The starting design is a nanobody directed at a bacterial protein of the nuclear transport factor 2 family. Every structure and outcome described here comes from computational prediction, and none has been tested in the laboratory.

Target sequence: MVTLELMRKISAAFNSRDVERIVDCFAEGATFCLARGPEPVGRTLKGKTAIRQALSDRFTQIPDMRWEGQDYILAGDHAVSLWIVRGKGADGEELNYQGCDIYRFEGDKIIDKNTFWKIVEHKERL

Starting nanobody: QVQLVESGGGSVQAGGSLRLSCAASGYTLSRLVSGWFRQAPGKEREGVAALLAASGRTYYADSVKGRFTVSLDNAKNTVYLQMNSLKPEDTALYYCAAAGFIEGLNLDPGEFKYWGQGTQVTVSA

This is the structural model for those sequences.
């Protein structure tokens, strides 16, 4: 059973931006589906090596990246985290999106993390 | 207002070398992801090389590994593609591209936001 304590530990690891601390939350063969990417599911990262490199690239590019307003839904070996992601990109993009992660666990390790962000559209779009 | 301007294209015999340049205005490339893409007639645009400037990490298409090198000159705000041991298969229109944020450095053109007009490279047998 996934616990609130486990979910808070994972959230704290991400908010520390300590890549090794975050990677340690994942199982060896885990998948991480990013919010963005070329496929309908975004970009899928497979295994700790790929996850480590992507998180390192992420925090190099957005060193103030953080997840605020955490809330959780727990369901057996699954959980959902809800939050607002914030941060400032190098080209002036400001991250300020509601989003969620859907997690699946084996024991206390993440075996799949699927991230979603709200799409913010400008009113002048046609 | 990002502008990317490529130069250095031309004709060369197989086995030769060229260096492409991409000068940027409106942004400091040292804060961006830079990429080189190419498109041959009748083919889809394909990624060649990418550089995450802040860390120095690079990523190359398998077809160019060991032959091409991407680099950045911060003082000139210019990214380069050094192309050695050129083959007729390298003939294409070469584009410079940039992005502010890419998770997991890659060569997907959909991840790049800013594009140049392209410079032609022709490699004769």
């Amino acid at each position: 059973m996934v616990t609130l304590e486990l979910m808070r530990k994972i959230s704290a690891a991400f908010n520390s931006r300590d890549v090794e601390r975050i990677v340690d939350c994942f199982a060896e063969g885990a998948t991480f589906c990013l919010a963005r990417g070329p496929e309908p599911v975004g970009r899928t990262l497979k295994g700790k090596t790929a996850i480590r490199q992507a998180l390192s690239d992420r925090f190099t590019q957005i060193p103030d990246m953080r997840w605020e307003g955490q809330d959780y839904i727990l369901a057996g070996d699954h959980a959902v985290s809800l939050w607002i992601v914030r941060g400032k990109g190098a080209d002036g993009e400001e991250l300020n999106y509601q989003g969620c992660d859907i997690y699946r666990f084996e024991g206390d390790k993440i075996i799949d993390k699927n991230t979603f962000w709200k799409i913010v559209e400008h009113k002048e779009r046609l | 207002q990002v502008q990317l301007v490529e130069s250095g294209g031309g004709s060369v015999q197989a086995g030769g070398s060229l260096r492409l340049s991409c000068a940027a205005s409106g942004y400091t490339l040292s804060r961006l992801v830079s990429g080189w893409f190419r498109q041959a007639p009748g083919k889809e645009r394909e990624g060649v090389a990418a550089l995450l400037a802040a860390s120095g990490r690079t990523y190359y298409a398998d077809s160019v590994k060991g032959r091409f090198t991407v680099s950045l000159d911060n003082a000139k705000n210019t990214v380069y593609l050094q192309m050695n041991s050129l083959k007729p298969e390298d003939t294409a229109l070469y584009y410079c591209a940039a992005a502010g944020f890419i998770e997991g450095l890659n060569l997907d053109p959909g991840e790049f936001k800013y594009w140049g007009q392209g410079t032609q490279v022709t490699v004769s047998a």

Residues are numbered sequentially along each chain, without an antibody numbering scheme. The nanobody sits against a target helix bearing Gln53, Asp57, Arg58 and Gln61, which it meets with CDR2 and the middle of CDR3. The later part of CDR3 reaches the target's Pro38 and Arg43, while the end of that loop joins CDR1 around the target's Asp91. Each mutant is compared with the baseline, the best design up to that point.

## Mutant 1: Leu52Arg

The binder's Leu52, in CDR2, rests against Asp57 and Gln61 of the target helix. With arginine in its place, computed binding goes down sharply. The mutant has no reliable pose, so its contacts cannot be read. A nearby aspartate might seem to invite a positive charge, but the position probably suits a compact, nonpolar side chain better.

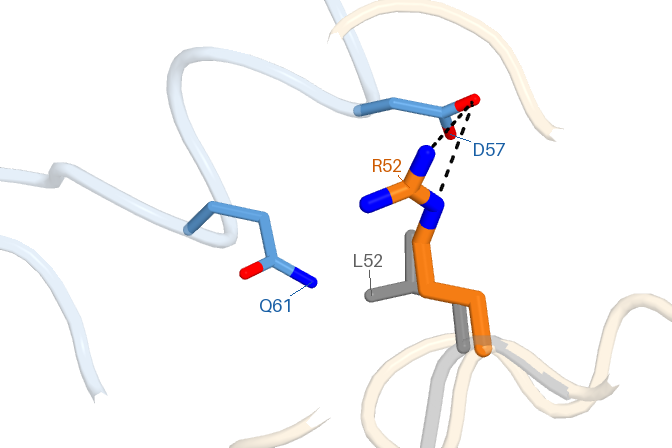
Leu52Arg beside the target's Asp57 and Gln61, with the old side chain in gray, the new one in orange and target residues in blue. Only one of the repeated predictions is pictured each time, with dashes for its possible hydrogen bonds; the description keeps to bonds found in a majority of the models.

## Mutant 2: Arg31Trp

Arg31, in the binder's CDR1, only grazes the target's Ala90. Computed binding goes down a long way with tryptophan, and the nanobody can no longer be placed with confidence. So faint an original contact does not explain the loss, though a rigid double ring may be hard to accommodate here.

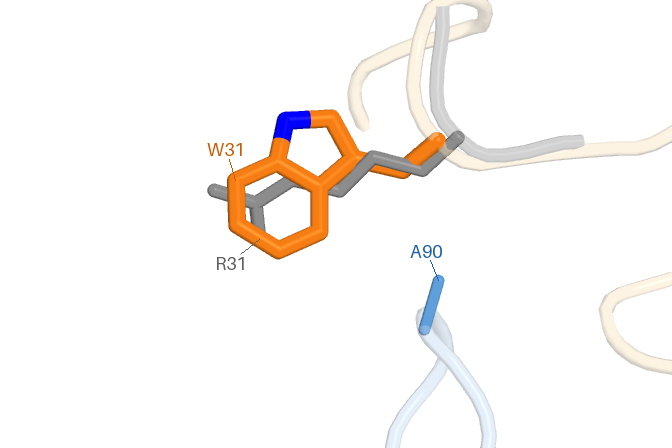
Arg31Trp near the target's Ala90.

## Mutant 3: Arg57Lys

The binder's Arg57, in CDR2, lies on the target's Gln53 and forms a salt bridge with the target's Asp57. Lysine makes computed binding go down. The resulting pose is too uncertain to interpret, but keeping the positive charge is evidently not enough. The placement of the hydrogen-bonding group may matter more.

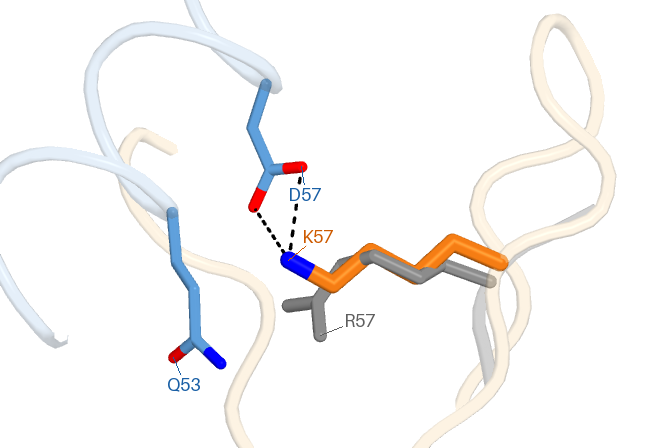
Arg57Lys with the target's Gln53 and Asp57.

## Mutant 4: Asp108Tyr

In CDR3, the binder's Asp108 touches the target's Pro38 and pairs with its Arg43. Computed binding goes up, and Tyr108 is carried into the baseline. The salt bridge disappears while the contact with Pro38 remains. Aromatic rings stack well on proline, and that packing plausibly outweighs an ion pair that must compete with water.

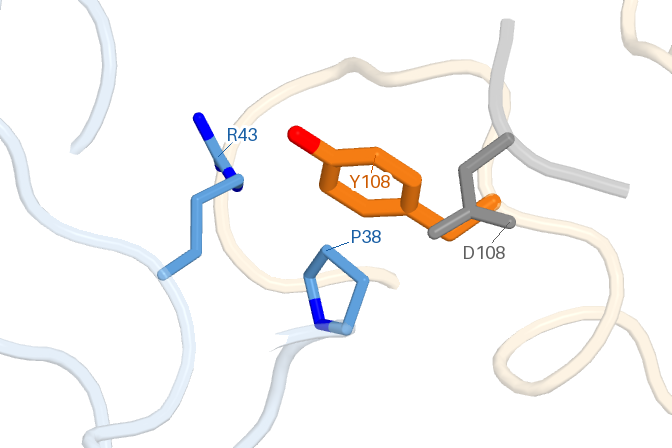
Asp108Tyr with the target's Pro38 and Arg43.

## Mutant 5: Lys113Arg

Lys113, late in the binder's CDR3, forms a salt bridge with the target's Asp91. The edit leaves computed binding about level, so lysine stays. Arginine gives up the bridge and merely brushes the target's Glu124, which suggests that this ion pair contributes little.

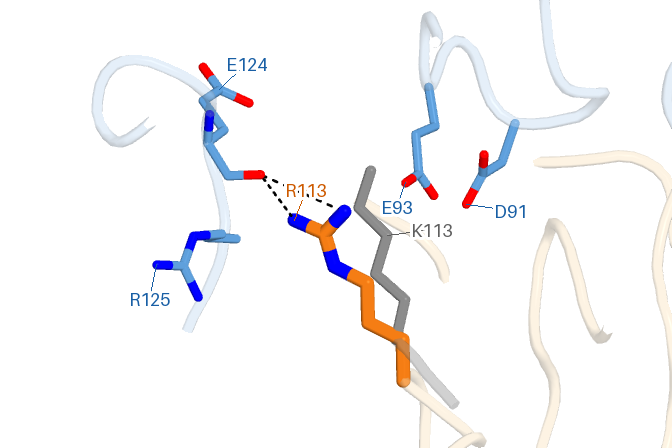
Lys113Arg among the target's Asp91, Glu93, Glu124 and Arg125.

## Mutant 6: Tyr27Leu

In the baseline, the binder's Tyr27 in CDR1 leans on the target's Ala90 and Asp91 and hydrogen-bonds to the Ala90 backbone. Computed binding hardly moves, and the edit is set aside. Leucine retains only the packing on Asp91, so neither the ring nor its hydroxyl seems essential.

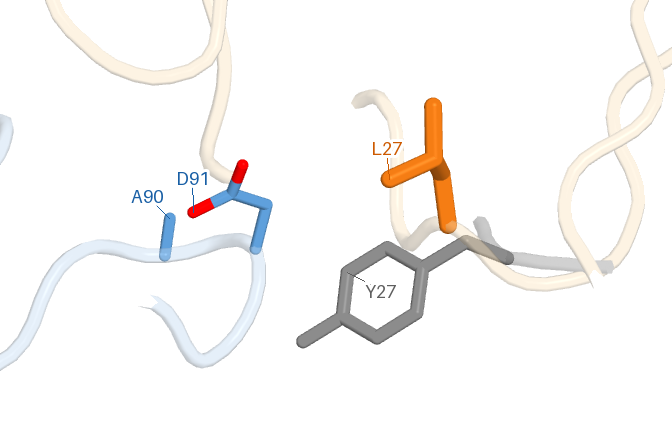
Tyr27Leu beside the target's Ala90 and Asp91.

## Mutant 7: Asn106Tyr

The binder's Asn106, in CDR3, makes only a glancing contact with the target's Arg43 in the baseline. With tyrosine, computed binding goes down.

The new side chain lies on the target's Asp57 and hydrogen-bonds to it and to Gln61, and the binder's Tyr59 also bonds to that aspartate. Meanwhile the binder's Leu105 loses its backbone hydrogen bond to Asp57 and touches the target's Pro38 and Arg43 instead. The loop appears to rearrange, probably at a cost that the added bonds do not repay.

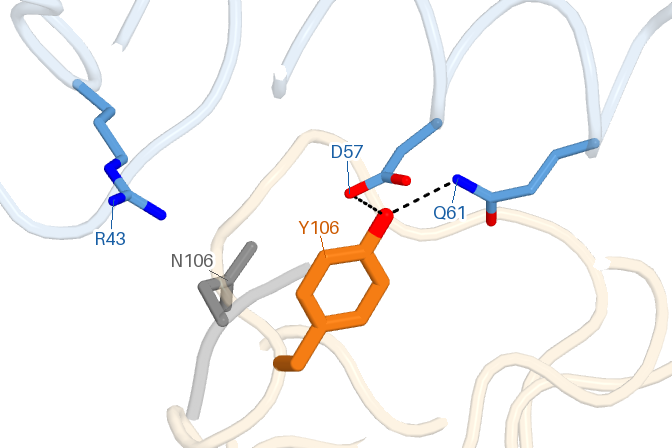
Asn106Tyr with the target's Arg43, Asp57 and Gln61.

## Mutant 8: Leu52His

This edit returns to the binder's Leu52, which sits against the target's Asp57 and Gln61. Computed binding goes down steeply.

Histidine keeps both contacts, reaches the target's Thr60 and hydrogen-bonds to Gln61, while the binder's Tyr27 gains a bond to the target's Asp91 backbone. However, the backbone of the binder's Ile102 loses its own bond to Gln61. The polar ring may compete with CDR3 for that glutamine. Together with the arginine result, this points to a preference for a nonpolar residue.

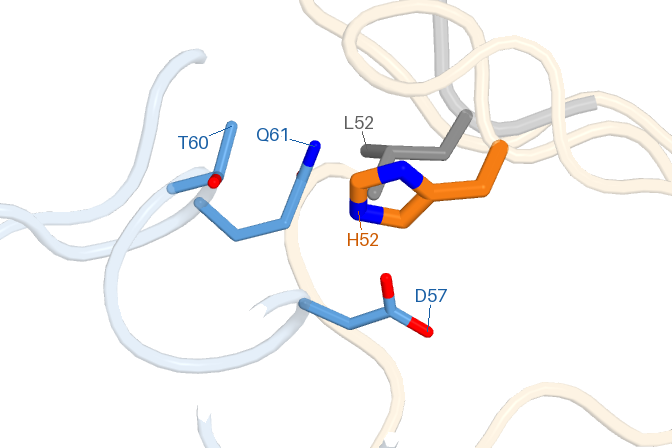
Leu52His against the target's Asp57, Thr60 and Gln61.

## Mutant 9: Phe101Ser

Phe101, in the binder's CDR3, nestles among the target's Arg58, Gln61 and Ile62. Serine sends computed binding far down. Only a backbone hydrogen bond to Gln61 is left at this position. The binder's Ile102 now touches Ile62, and its Tyr114 loses a bond to the target's Asp91. The likely cause is the loss of a broad hydrophobic surface that serine cannot replace.

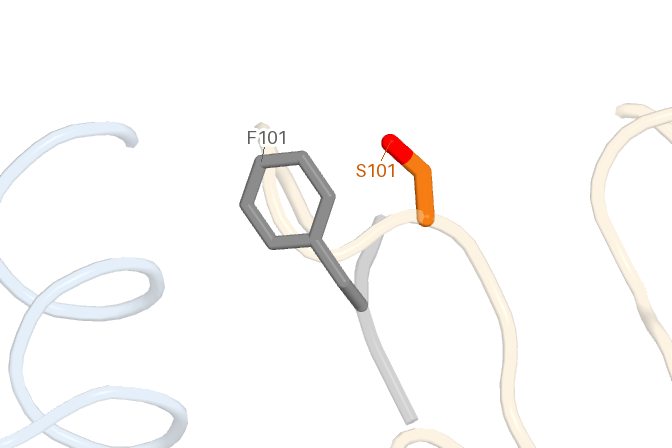
Phe101Ser, with the old binder overlaid on the new pose and no target residue near enough to be drawn.

## Mutant 10: Phe101Tyr

The same binder phenylalanine, set among the target's Arg58, Gln61 and Ile62, now gains a hydroxyl. Computed binding is essentially unchanged, and the baseline keeps phenylalanine. Tyrosine packs against the same residues. Elsewhere, the binder's Val33 meets Gln61 and its Leu105 loses the backbone bond to the target's Asp57. Set beside serine, this implies that the ring is what counts.

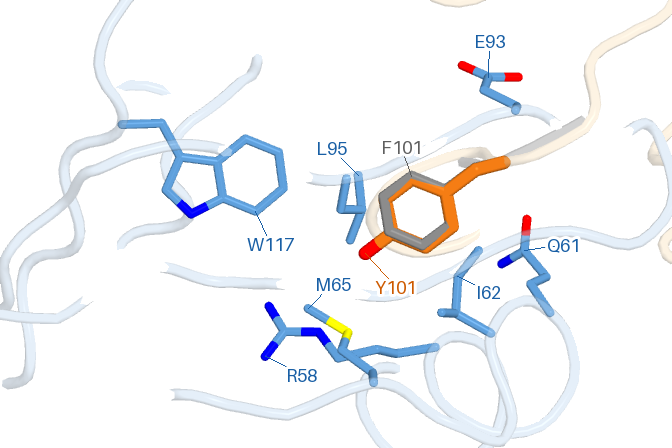
Phe101Tyr with surrounding target residues, including Arg58, Gln61, Ile62 and Trp117.

## Mutant 11: Tyr114Met

The binder's Tyr114, at the end of CDR3, hydrogen-bonds to the target's Asp91. Methionine makes little difference to computed binding and is not adopted. It has no lasting contact with the target, and the salt bridge from the binder's Lys113 also goes. The backbone of the binder's Gly100 bonds to Asp91 instead, so this aspartate seems able to change partners cheaply.

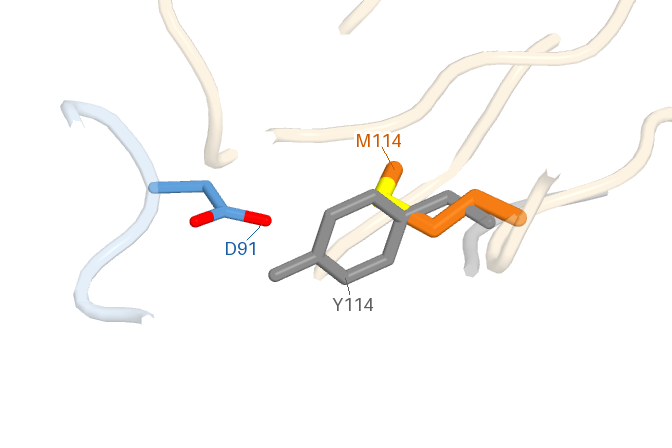
Tyr114Met near the target's Asp91.

## Mutant 12: Leu105Ile

Leu105, in the binder's CDR3, engages the target's Asp57 through a backbone hydrogen bond. Isoleucine makes computed binding go up, and it joins Tyr108 in the baseline.

Ile105 packs against the target's Asp57 and Gln61 in place of that bond. On the binder, Val33 also reaches Gln61, Tyr59 hydrogen-bonds to Asp57, and Phe101 touches the target's Leu95. Isoleucine branches closer to the backbone than leucine does, and may shape the loop so that the whole face seats better.

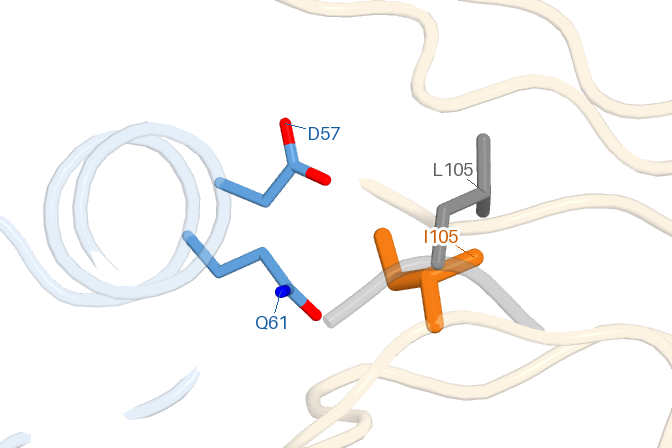
Leu105Ile against the target's Asp57 and Gln61.

## Mutant 13: Tyr108Ile

The binder's Tyr108 rests on the target's Pro38. On replacing it with isoleucine, computed binding goes down markedly.

Isoleucine still touches Pro38, and the binder's Leu32 gains contact with the target's Ala90. But the binder's Tyr59, Phe101 and Glu103 let go of the target's Asp57, Leu95 and Ala35 backbone, respectively. Hydrophobicity alone appears insufficient: the flat ring may hold CDR3 in a position that supports contacts elsewhere.

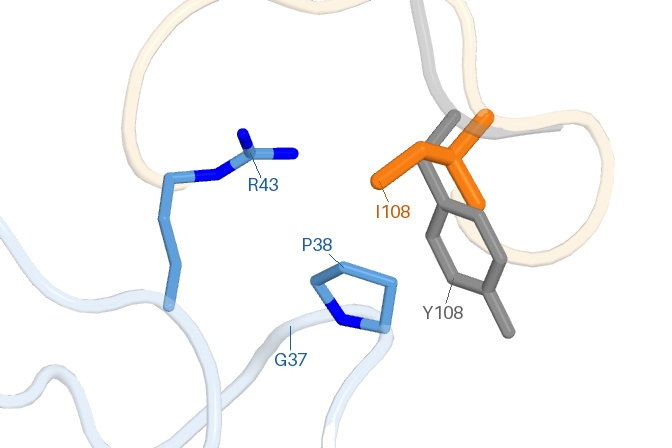
Tyr108Ile with the target's Gly37, Pro38 and Arg43.

## Mutant 14: Arg57Ser

The binder's Arg57 lies across the target's Gln53 and Asp57, forming a salt bridge with the latter. With serine, computed binding goes up, and the edit enters the baseline.

The small hydroxyl hydrogen-bonds to both target residues. A short side chain has little flexibility to lose on binding and may let CDR2 settle against the helix. This also fits the earlier fall with lysine, which is long and flexible, although that edit was made on a different baseline.

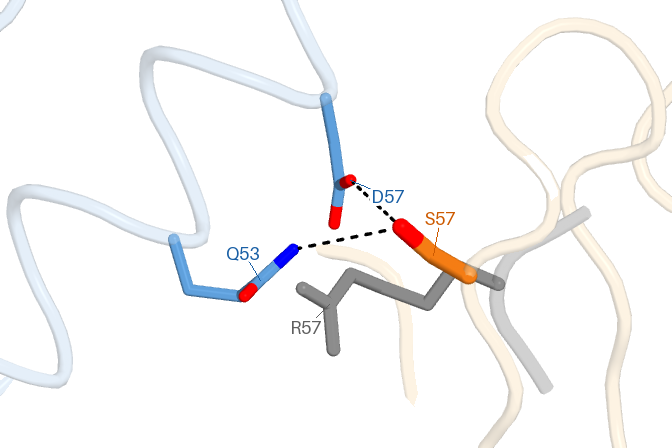
Arg57Ser with the target's Gln53 and Asp57.

## Mutant 15: Ile102Val

The binder's Ile102, in CDR3, hydrogen-bonds through its backbone to the target's Gln61. Valine is just one carbon smaller, yet computed binding goes down by a wide margin.

The backbone bond survives, but the binder's Val33 leaves Gln61. Its Glu103 loses both packing and a backbone-directed hydrogen bond at the target's Ala35, and now rests against Arg36. Isoleucine may brace the loop from within, although the contacts do not fully account for so large an effect.

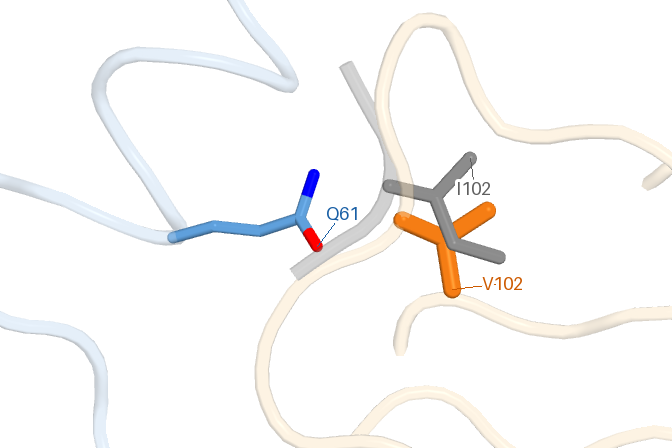
Ile102Val beside the target's Gln61.

## Mutant 16: Tyr27Trp

In this baseline, the binder's Tyr27 touches the target's Ala90 and hydrogen-bonds to its backbone. Computed binding holds steady with tryptophan, and tyrosine is retained. The larger ring covers Ala90 and Asp91 but lacks the hydrogen bond. As with leucine, this position seems tolerant of changes in shape.

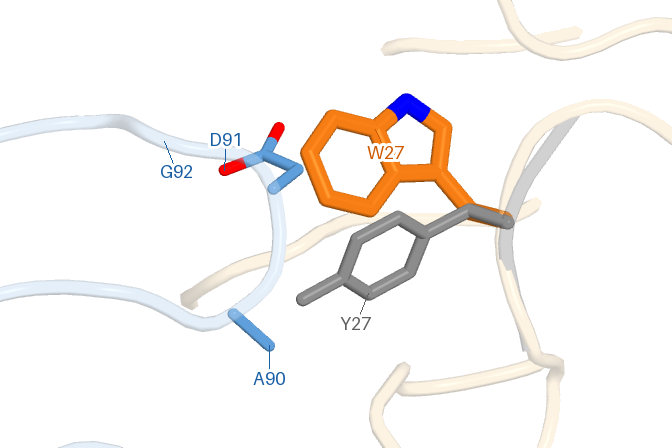
Tyr27Trp with the target's Ala90, Asp91 and Gly92.

## The resulting design

The best design is Arg57Ser + Leu105Ile + Asp108Tyr. Its computed binding is far above that of the starting nanobody, and its interface is predicted with confidence.

Final nanobody: QVQLVESGGGSVQAGGSLRLSCAASGYTLSRLVSGWFRQAPGKEREGVAALLAASGSTYYADSVKGRFTVSLDNAKNTVYLQMNSLKPEDTALYYCAAAGFIEGINLYPGEFKYWGQGTQVTVSA

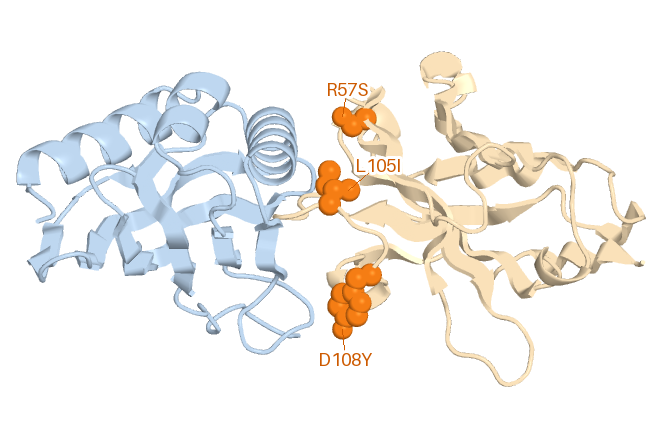
The whole final complex, with the target in pale blue, the binder in pale orange and side chains that differ from the start as orange spheres.

## What the target wants

The predictions favor a close fit around the target helix. On the binder, that means nonpolar leucine at 52, a small hydrogen-bonding serine at 57, and isoleucine at 105 against the target's Asp57. Binder position 101 calls for an aromatic ring, phenylalanine or tyrosine, near the target's Gln61 and Ile62. Position 108 does best with tyrosine on the target's Pro38.

Isoleucine is favored at binder position 102, apparently to support the loop. Its neighbor Glu103 pairs with the target's Arg58 and bonds to the Ala35 and Arg36 backbone, though it is never edited itself. Binder positions 27, 113 and 114, around the target's Ala90 and Asp91, accept the substitutions tried with little predicted gain or loss.

The predictions argue against arginine or histidine at binder position 52, lysine at 57, bulky rings at 31 and 106, and trimming the side chains at 101, 102 or 108. Overall, they favor well-seated loops over added hydrogen bonds or conserved charge.